The target, a phosphoribosyl transferase domain-containing protein from Pseudomonadota, had this sequence: MTNLFIQQRFQMHSGGFSDFKIECDALSQSDLDTLAFLISRKFTFGGVYGIPRGGVALQKALEKYITPESKTFLLVDDVFTTGGSMFEARDKILDDITQQGFSKLQGVVLFARGETPDWIQPVLHLEPLFWQND

The starting design, a 91-residue minibinder, had this sequence: NRRKRKKRNREEIEKMKKLIRELKELVKELIKKGGNDKELIEKIDKVVDKIEKYLDEDEKEEAEYFKNHLKKGGLPPLNLQIVVLFFAELV

Structure prediction before any mutation:
Amino acid sequence: MTNLFIQQRFQMHSGGFSDFKIECDALSQSDLDTLAFLISRKFTFGGVYGIPRGGVALQKALEKYITPESKTFLLVDDVFTTGGSMFEARDKILDDITQQGFSKLQGVVLFARGETPDWIQPVLHLEPLFWQND
Amino acid sequence: NRRKRKKRNREEIEKMKKLIRELKELVKELIKKGGNDKELIEKIDKVVDKIEKYLDEDEKEEAEYFKNHLKKGGLPPLNLQIVVLFFAELV
Repeated sequence: MTNLFIQQRFQMHSGGFSDFKIECDALSQSDLDTLAFLISRKFTFGGVYGIPRGGVALQKALEKYITPESKTFLLVDDVFTTGGSMFEARDKILDDITQQGFSKLQGVVLFARGETPDWIQPVLHLEPLFWQND
Repeated sequence: NRRKRKKRNREEIEKMKKLIRELKELVKELIKKGGNDKELIEKIDKVVDKIEKYLDEDEKEEAEYFKNHLKKGGLPPLNLQIVVLFFAELV
């Protein structure tokens, strides 16, 4: 049995504690299809790029929702921590997607532990309290 | 987009929070039973029906997507947790 939220106390990389750990490698195809559906309800987009390696499977699940008329390009990843990979990828692709006719770059991550920059939207916020007080 | 939906009044939000807490507990029990307990799935379906009374049409379509997936059975624990997180973000 695979669980994205491993229900046990553990110390986070930041030094805090959480009642669960995010294990994005445990995402099944069904999980990715569900998350891609949710993203497609929130965003209309004409292109998508998944940050290797965590974003690649999500990119593939999103490709069926591409709307060629949209001027929004999605940059996607699995978890937002500091955003370093997303900022780096944005810097690398921005000129190319602008030349392709996109006018907006929208970042999307599956999960974030805290606030994200305005241009990056999490699909789901982490809510550790959901599992703590059983 | 869905974040720009009209806010519900305070009474509606509190009723939704109670239903979402009930949903969370039912999902936790369903996960313990491997995702296949038909009685728990039916109870979850009914709780979602009650939550839907407070939802707009786009939110209802999303909730119906989750209900259909739940009724198929055999959902992995992650999918069940995503369902709970989806509803929790509505309030």

The site on the target comprised a helical face bearing D31, T34, L35, F37, L38 and R41, and a largely nonpolar patch that included L4, F5, F111, L124, H125, F130 and W131. The binder met it mainly with helices 3 and 4. All structures here were predicted, and all changes in binding were computed from them rather than measured. Each variant was built from the best design so far, called the template, and compared with it.

The first swap was E to N at position 89, near the end of helix 4, where the glutamate lay against target L124 and H125 and hydrogen-bonded to the H125 backbone. The predicted affinity conferred by this swap far exceeded that of the starting design, and the variant became the template. N89 kept the same contacts, while binder I82 reached target L4 and binder L85 reached target F111 and L126. The shorter, neutral side chain may have let the helix settle more closely, outweighing losses that included the salt bridge from binder E62 to target R41.

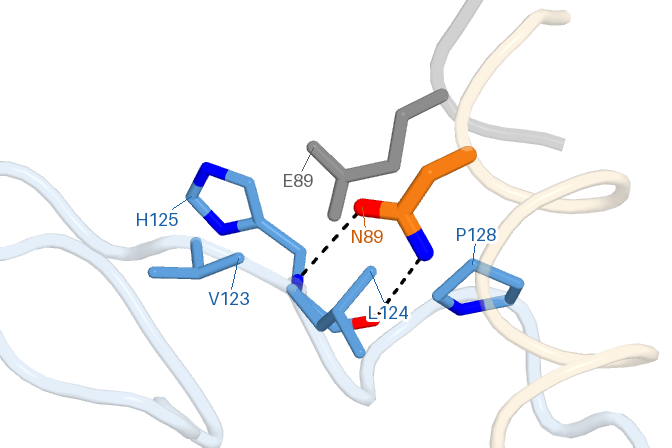
E to N at position 89, with the old side chain in gray, the new one in orange, and target V123, L124, H125 and P128 in blue. In every panel, a dashed line is a polar contact in that particular model; the discussion ignores those that don't recur across predictions.

The next variant combined E to M at position 62, L to I at 78 and N to V at 79. E62, in helix 3, touched target L38; in helix 4, L78 touched target D31 and the N79 backbone hydrogen-bonded to it. With these swaps made, binding was expected to be far poorer. The binder could not be placed reliably on the target, and no single swap could be blamed.

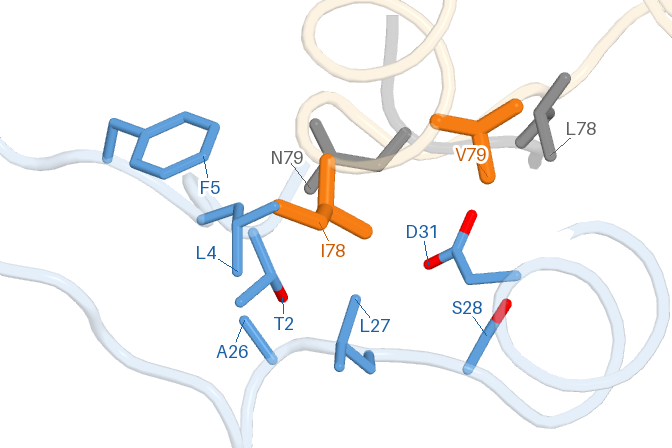
L to I at 78 and N to V at 79, overlaid on the template's pose near target L4, L27 and D31.

Another variant joined I to W at position 31, Q to F at 81 and N to I at 89. I31, in helix 1, touched target W131. Q81, in helix 4, touched target F5 and W131 and hydrogen-bonded to the backbone of L4 and F5, while N89 bonded to that of H125. When binding was assessed, the variant was predicted to bind far less strongly than the template. No dependable complex emerged. Removing the amides that bonded to target backbone was one possible cause, and the bulk of the tryptophan another.

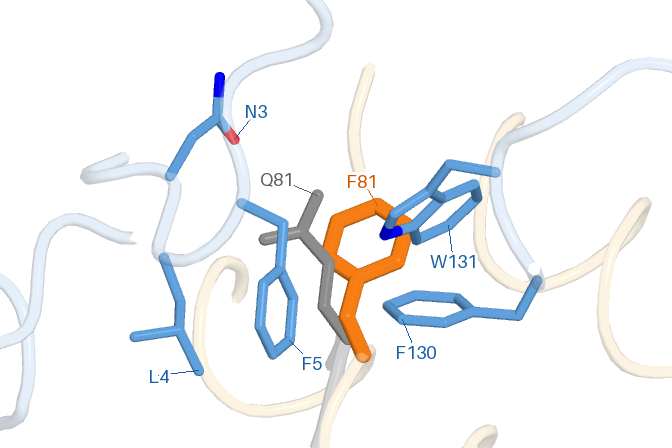
Q to F at 81, overlaid on the template's pose near target L4, F5 and W131.

N to Q at position 89 lengthened the amide beside target L124 and H125 by one methylene group. On evaluation, this binder was predicted to bind more weakly than the template. Q89 retained the backbone hydrogen bond and the L124 contact but no longer rested against H125. Because the functional group was unchanged, side-chain length appeared to matter here.

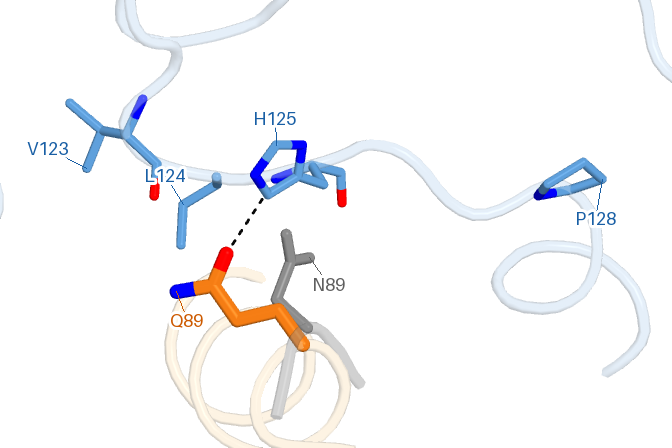
N to Q at 89, beside target V123, L124 and H125.

K to E at position 17 reversed the charge of a helix 1 residue that had no lasting contact with the target. Modelled engagement of the target persisted essentially unchanged, and the swap was not kept. E17 also stayed clear of the target, which probably explained why its charge mattered so little.

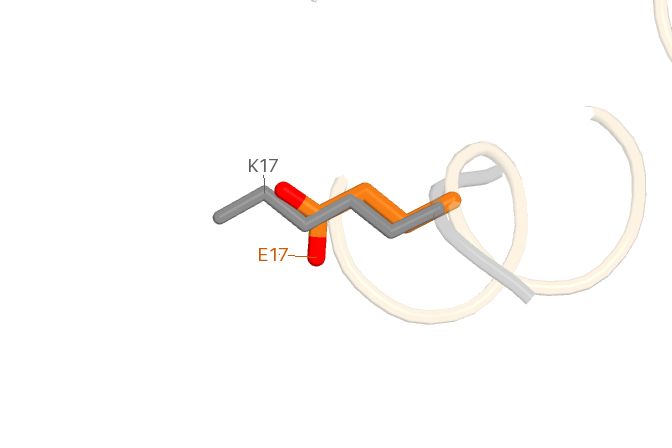
K to E at 17, with no target residue near enough to draw.

G to F at position 34, Q to I at 81 and N to S at 89 were then made together. Binder G34 lay in a loop without a steady partner, whereas Q81 hydrogen-bonded to the target backbone at L4 and F5, and N89 at H125. The predicted affinity of this combination trailed far behind that of the template. Its position on the target was uncertain. Isoleucine cannot form side-chain hydrogen bonds and serine has less reach than asparagine, but replacing a flexible loop glycine could also have contributed.

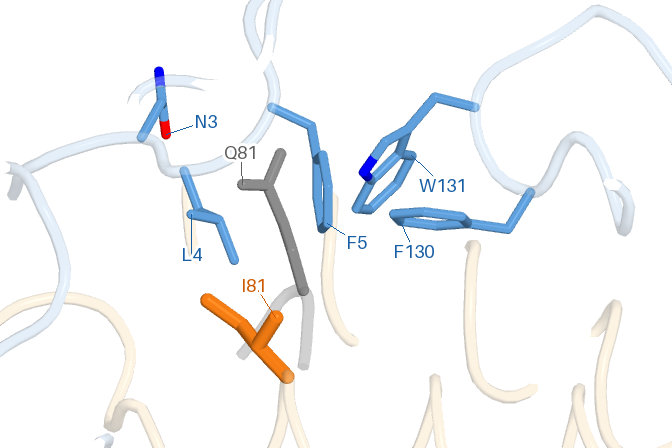
Q to I at 81, overlaid on the template's pose near target L4, F5 and W131.

N to R at position 89 put a long, positive side chain in place of the amide that met target L124 and H125. With this swap, binding was expected to be much poorer. R89 lost both contacts and lay near the like charge of target K42. Binder I82 also lost target L4, and binder L85 lost target F111, suggesting that size and repulsion had unsettled the helix.

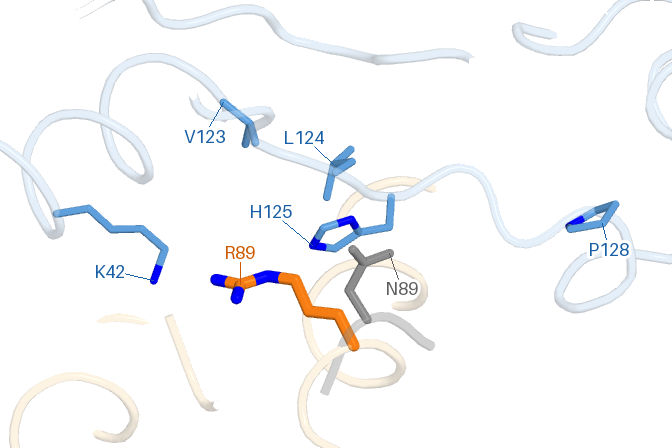
N to R at 89, with target K42, L124 and H125.

N to T at position 89 offered a small, neutral alternative to the asparagine at target L124 and H125. Assessed for binding, the variant was predicted to hold the target far less strongly than the template did. No trustworthy arrangement was obtained, so contacts could not explain the result. Small size and polarity were apparently insufficient; threonine lacks the amide and branches close to the backbone, which helices tend to disfavor.

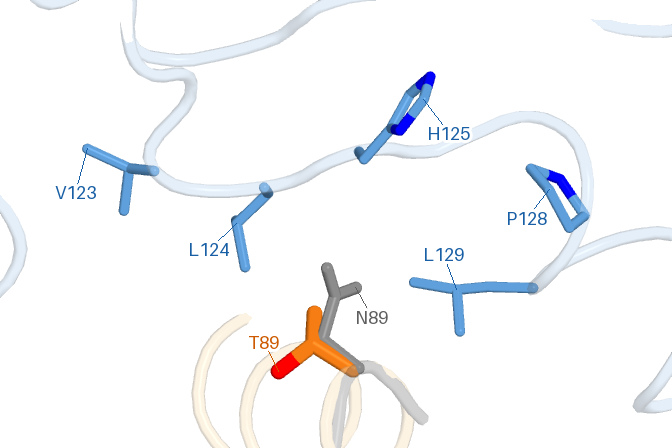
N to T at 89, near target L124, H125 and P128.

L to S at position 78 replaced a nonpolar side chain that lay against the acidic target D31, near the start of helix 4. Once evaluated, this binder was predicted to bind far more strongly, and it became the template, carrying S78 and N89. S78 hydrogen-bonded to D31 and touched target L4, while binder N79 gained hydrogen bonds to target T34 and the S30 backbone. A hydroxyl probably suited the carboxylate better than leucine, which could cover the charge but offer it no partner.

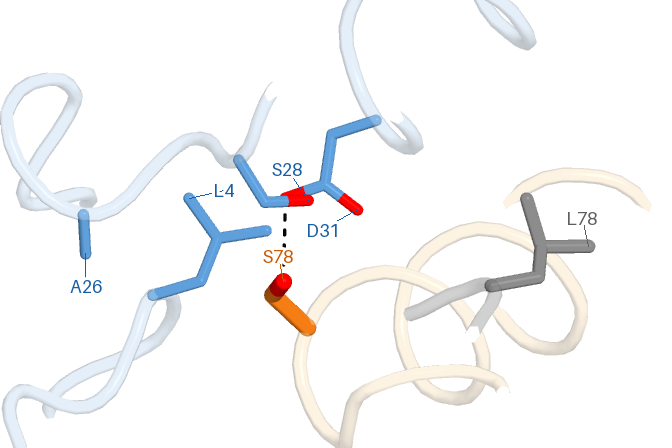
L to S at 78, with the old binder overlaid on the new pose near target L4, S28 and D31.

R to Y at position 3 altered the binder's N-terminal loop, where the arginine touched target K42. Predicted engagement remained about the same, and the template was retained. Y3 made no consistent contact, implying that the meeting of the two positive side chains had been worth little.

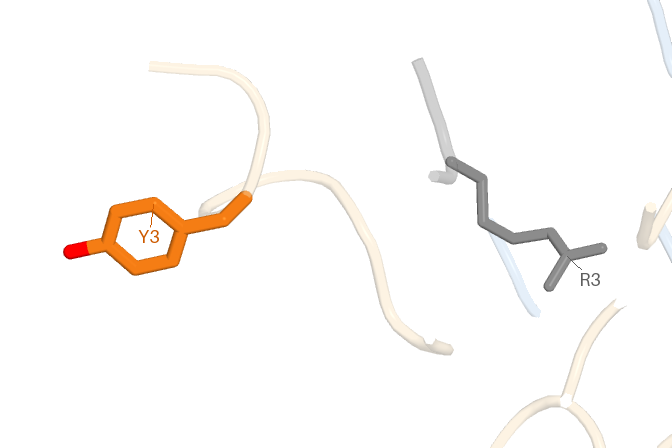
R to Y at 3, with the old binder overlaid on the new pose and no target residue near enough to draw.

The following variant carried N to H at position 1, R to I at 21 and L to A at 85. The terminal N1 only grazed target K42, and R21 in helix 1 had no regular partner, but L85 in helix 4 sat among target F5, F111, L124 and F130. The computed affinity fell far short of the template's. The binder shifted, with neither H1 nor I21 engaging the target, and A85 kept only F5 and L124. An underfilled hydrophobic pocket was the likeliest cause, although the alanine was not tested alone.

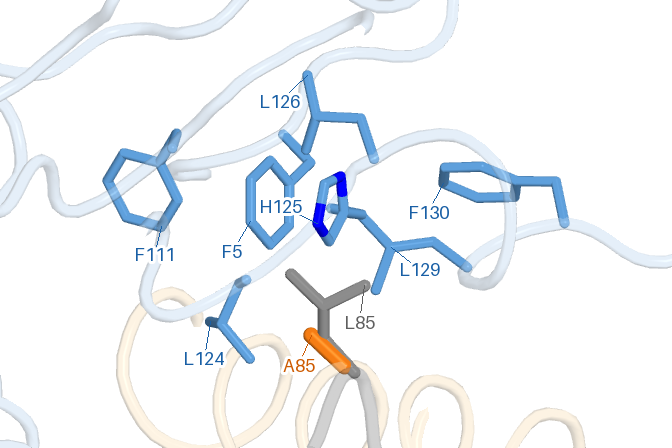
L to A at 85, among target F5, F111, L124 and F130.

N to G at position 79 removed a side chain that hydrogen-bonded to target D31, T34 and the backbone of S30. With glycine in place, binding was expected to be comparable, and the template kept its asparagine. G79 preserved the bond from its own backbone to D31. The side-chain bonds may have added little because water could satisfy the same groups.

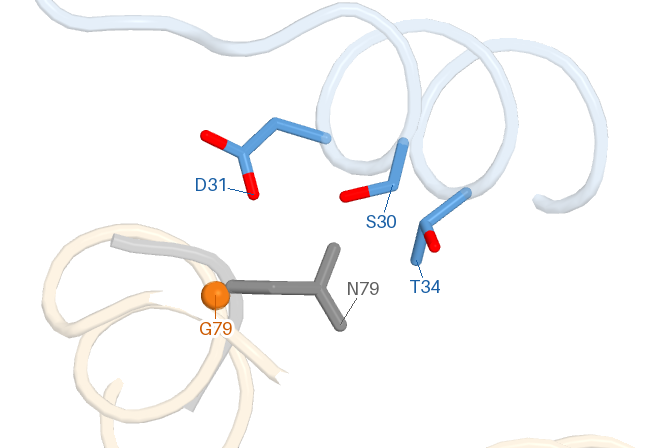
N to G at 79, beside target S30, D31 and T34.

Q to Y at position 81 introduced an aromatic ring where the glutamine, in this template, rested on target F5. In the assessment of binding, the variant was predicted to bind less strongly than the template. Y81 found no steady contact, so the larger, stiffer side chain perhaps could not fit where glutamine had lain.

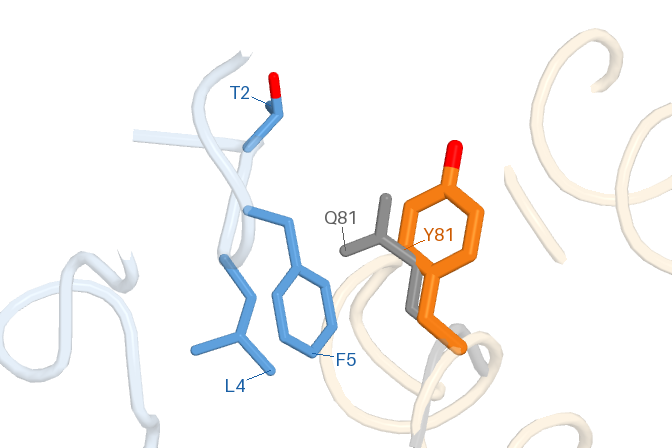
Q to Y at 81, near target T2, L4 and F5.

I to Q at position 82 placed a polar group in helix 4 where isoleucine nestled against target L4, D31 and L35. When evaluated, this binder was predicted to bind far more weakly than the template. Its placement could not be established, but the two target leucines probably required a nonpolar partner, since burying an unpaired amide is costly.

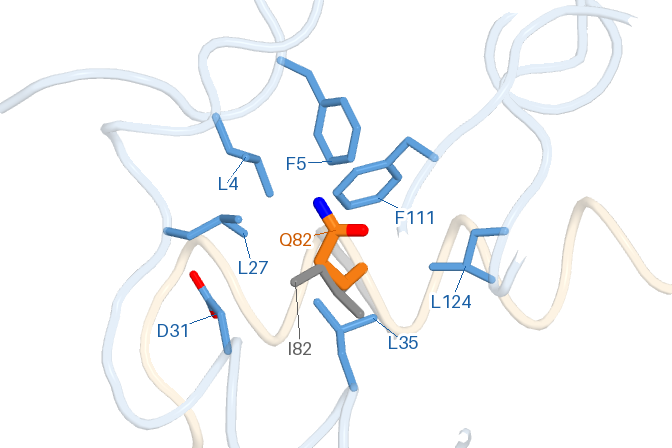
I to Q at 82, overlaid on the template's pose near target L4, D31 and L35.

Three loop swaps came together: N to W at position 1, R to Y at 3 and P to V at 76. N1 brushed target K42, R3 lay against it, and P76 lightly touched target S28 and S30. Modelled engagement waned sharply. The binder moved, its W1 meeting target K42, F43 and Q121, while V76 had no stable contact. Binder S78 lost target L4, and the N79 backbone lost its bond to target D31. Since Y3 alone had been neutral, the tryptophan may have drawn the binder aside, or the proline may have been needed to shape the entry to helix 4.

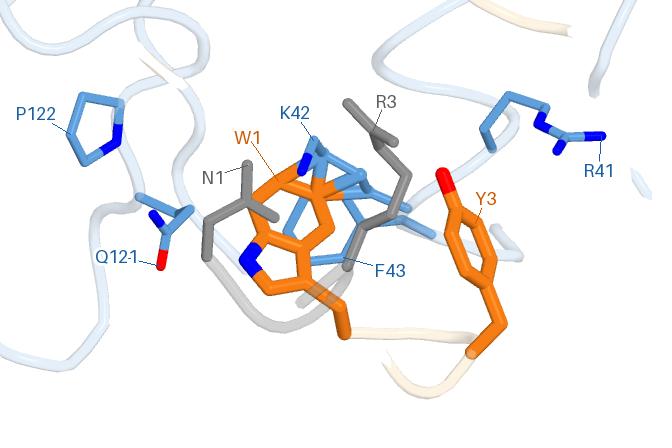
N to W at 1 and R to Y at 3, with the old binder overlaid on the new pose near target R41, K42, F43 and Q121.

L to V at position 85 shortened the side chain lodged among target F5, F111, L124 and F130. The predicted affinity with valine lay far below that of the template. V85 still touched F5, L124 and F130 and added target L126, but it no longer reached F111. Alanine had lost that contact too, suggesting that the pocket needed leucine's reach as well as its hydrophobicity.

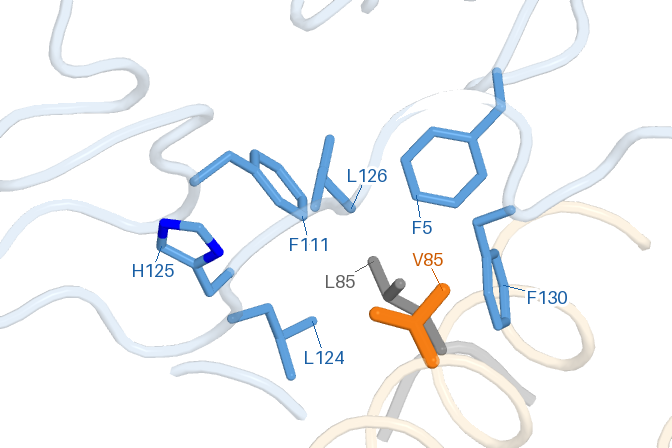
L to V at 85, among target F5, F111, L124, L126 and F130.

Within helix 4, N to G at position 79 was combined with V to W at 83 and F to Y at 86. N79 hydrogen-bonded to target S30, D31 and T34, V83 had no persistent contact, and F86 touched target L38. With these swaps made, binding was expected to be better, and all three were kept. W83 lay across target T34 and L38, which binder F66 no longer touched, while G79 retained its backbone bond to D31 and Y86 stayed on L38. Glycine alone had been neutral, so the indole's coverage of the target helix was a plausible explanation, but its effect could not be separated from those of the other swaps.

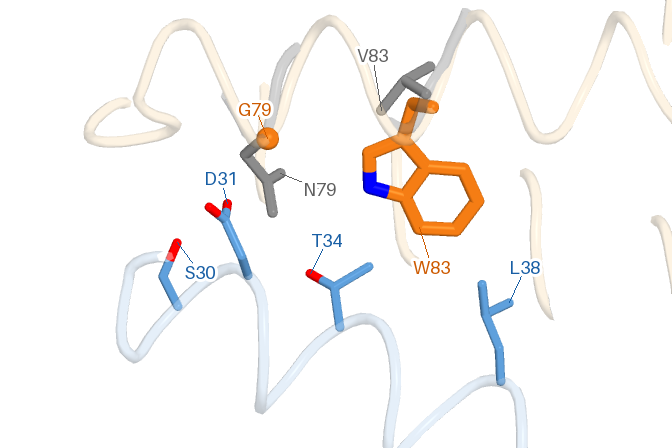
N to G at 79 and V to W at 83, beside target S30, D31, T34 and L38.

This variant was the best overall and was predicted to bind far more strongly than the starting design. It carried S78, G79, W83, Y86 and N89: NRRKRKKRNREEIEKMKKLIRELKELVKELIKKGGNDKELIEKIDKVVDKIEKYLDEDEKEEAEYFKNHLKKGGLPPSGLQIWVLYFANLV

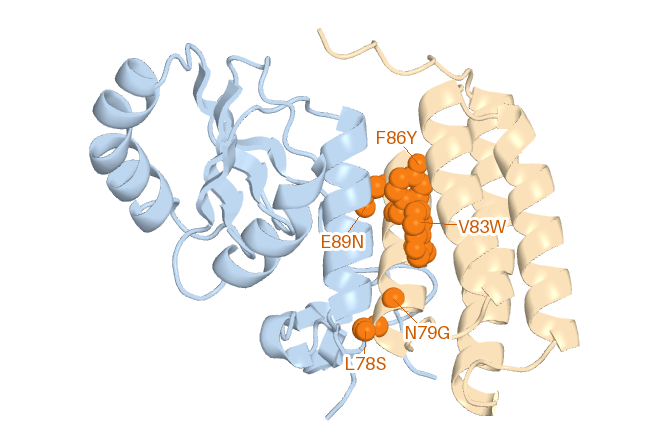
The final complex, with the target in pale blue, the binder in pale orange and the side chains that differ from the start as orange spheres.

The predictions favored a binder whose helix 4 presented a nonpolar middle between compact polar ends. In the middle, I82 met target L4 and L35, and L85 reached target F5, F111 and L124. At the ends, the S78 hydroxyl and the backbone of residue 79 bonded to target D31, and the short amide of N89 bonded to the backbone of target H125. Aromatic W83 and Y86 beside target L38 were favored as a set with G79, and glutamine was preferred to tyrosine at 81. Helix 3 added salt bridges from D58 and E61 to target R41, although these positions were never varied.

Single swaps at binder positions 3 and 17 made little predicted difference. The changes to avoid were a polar amide at 82, a shorter side chain at 85, and a longer, charged or beta-branched residue at 89.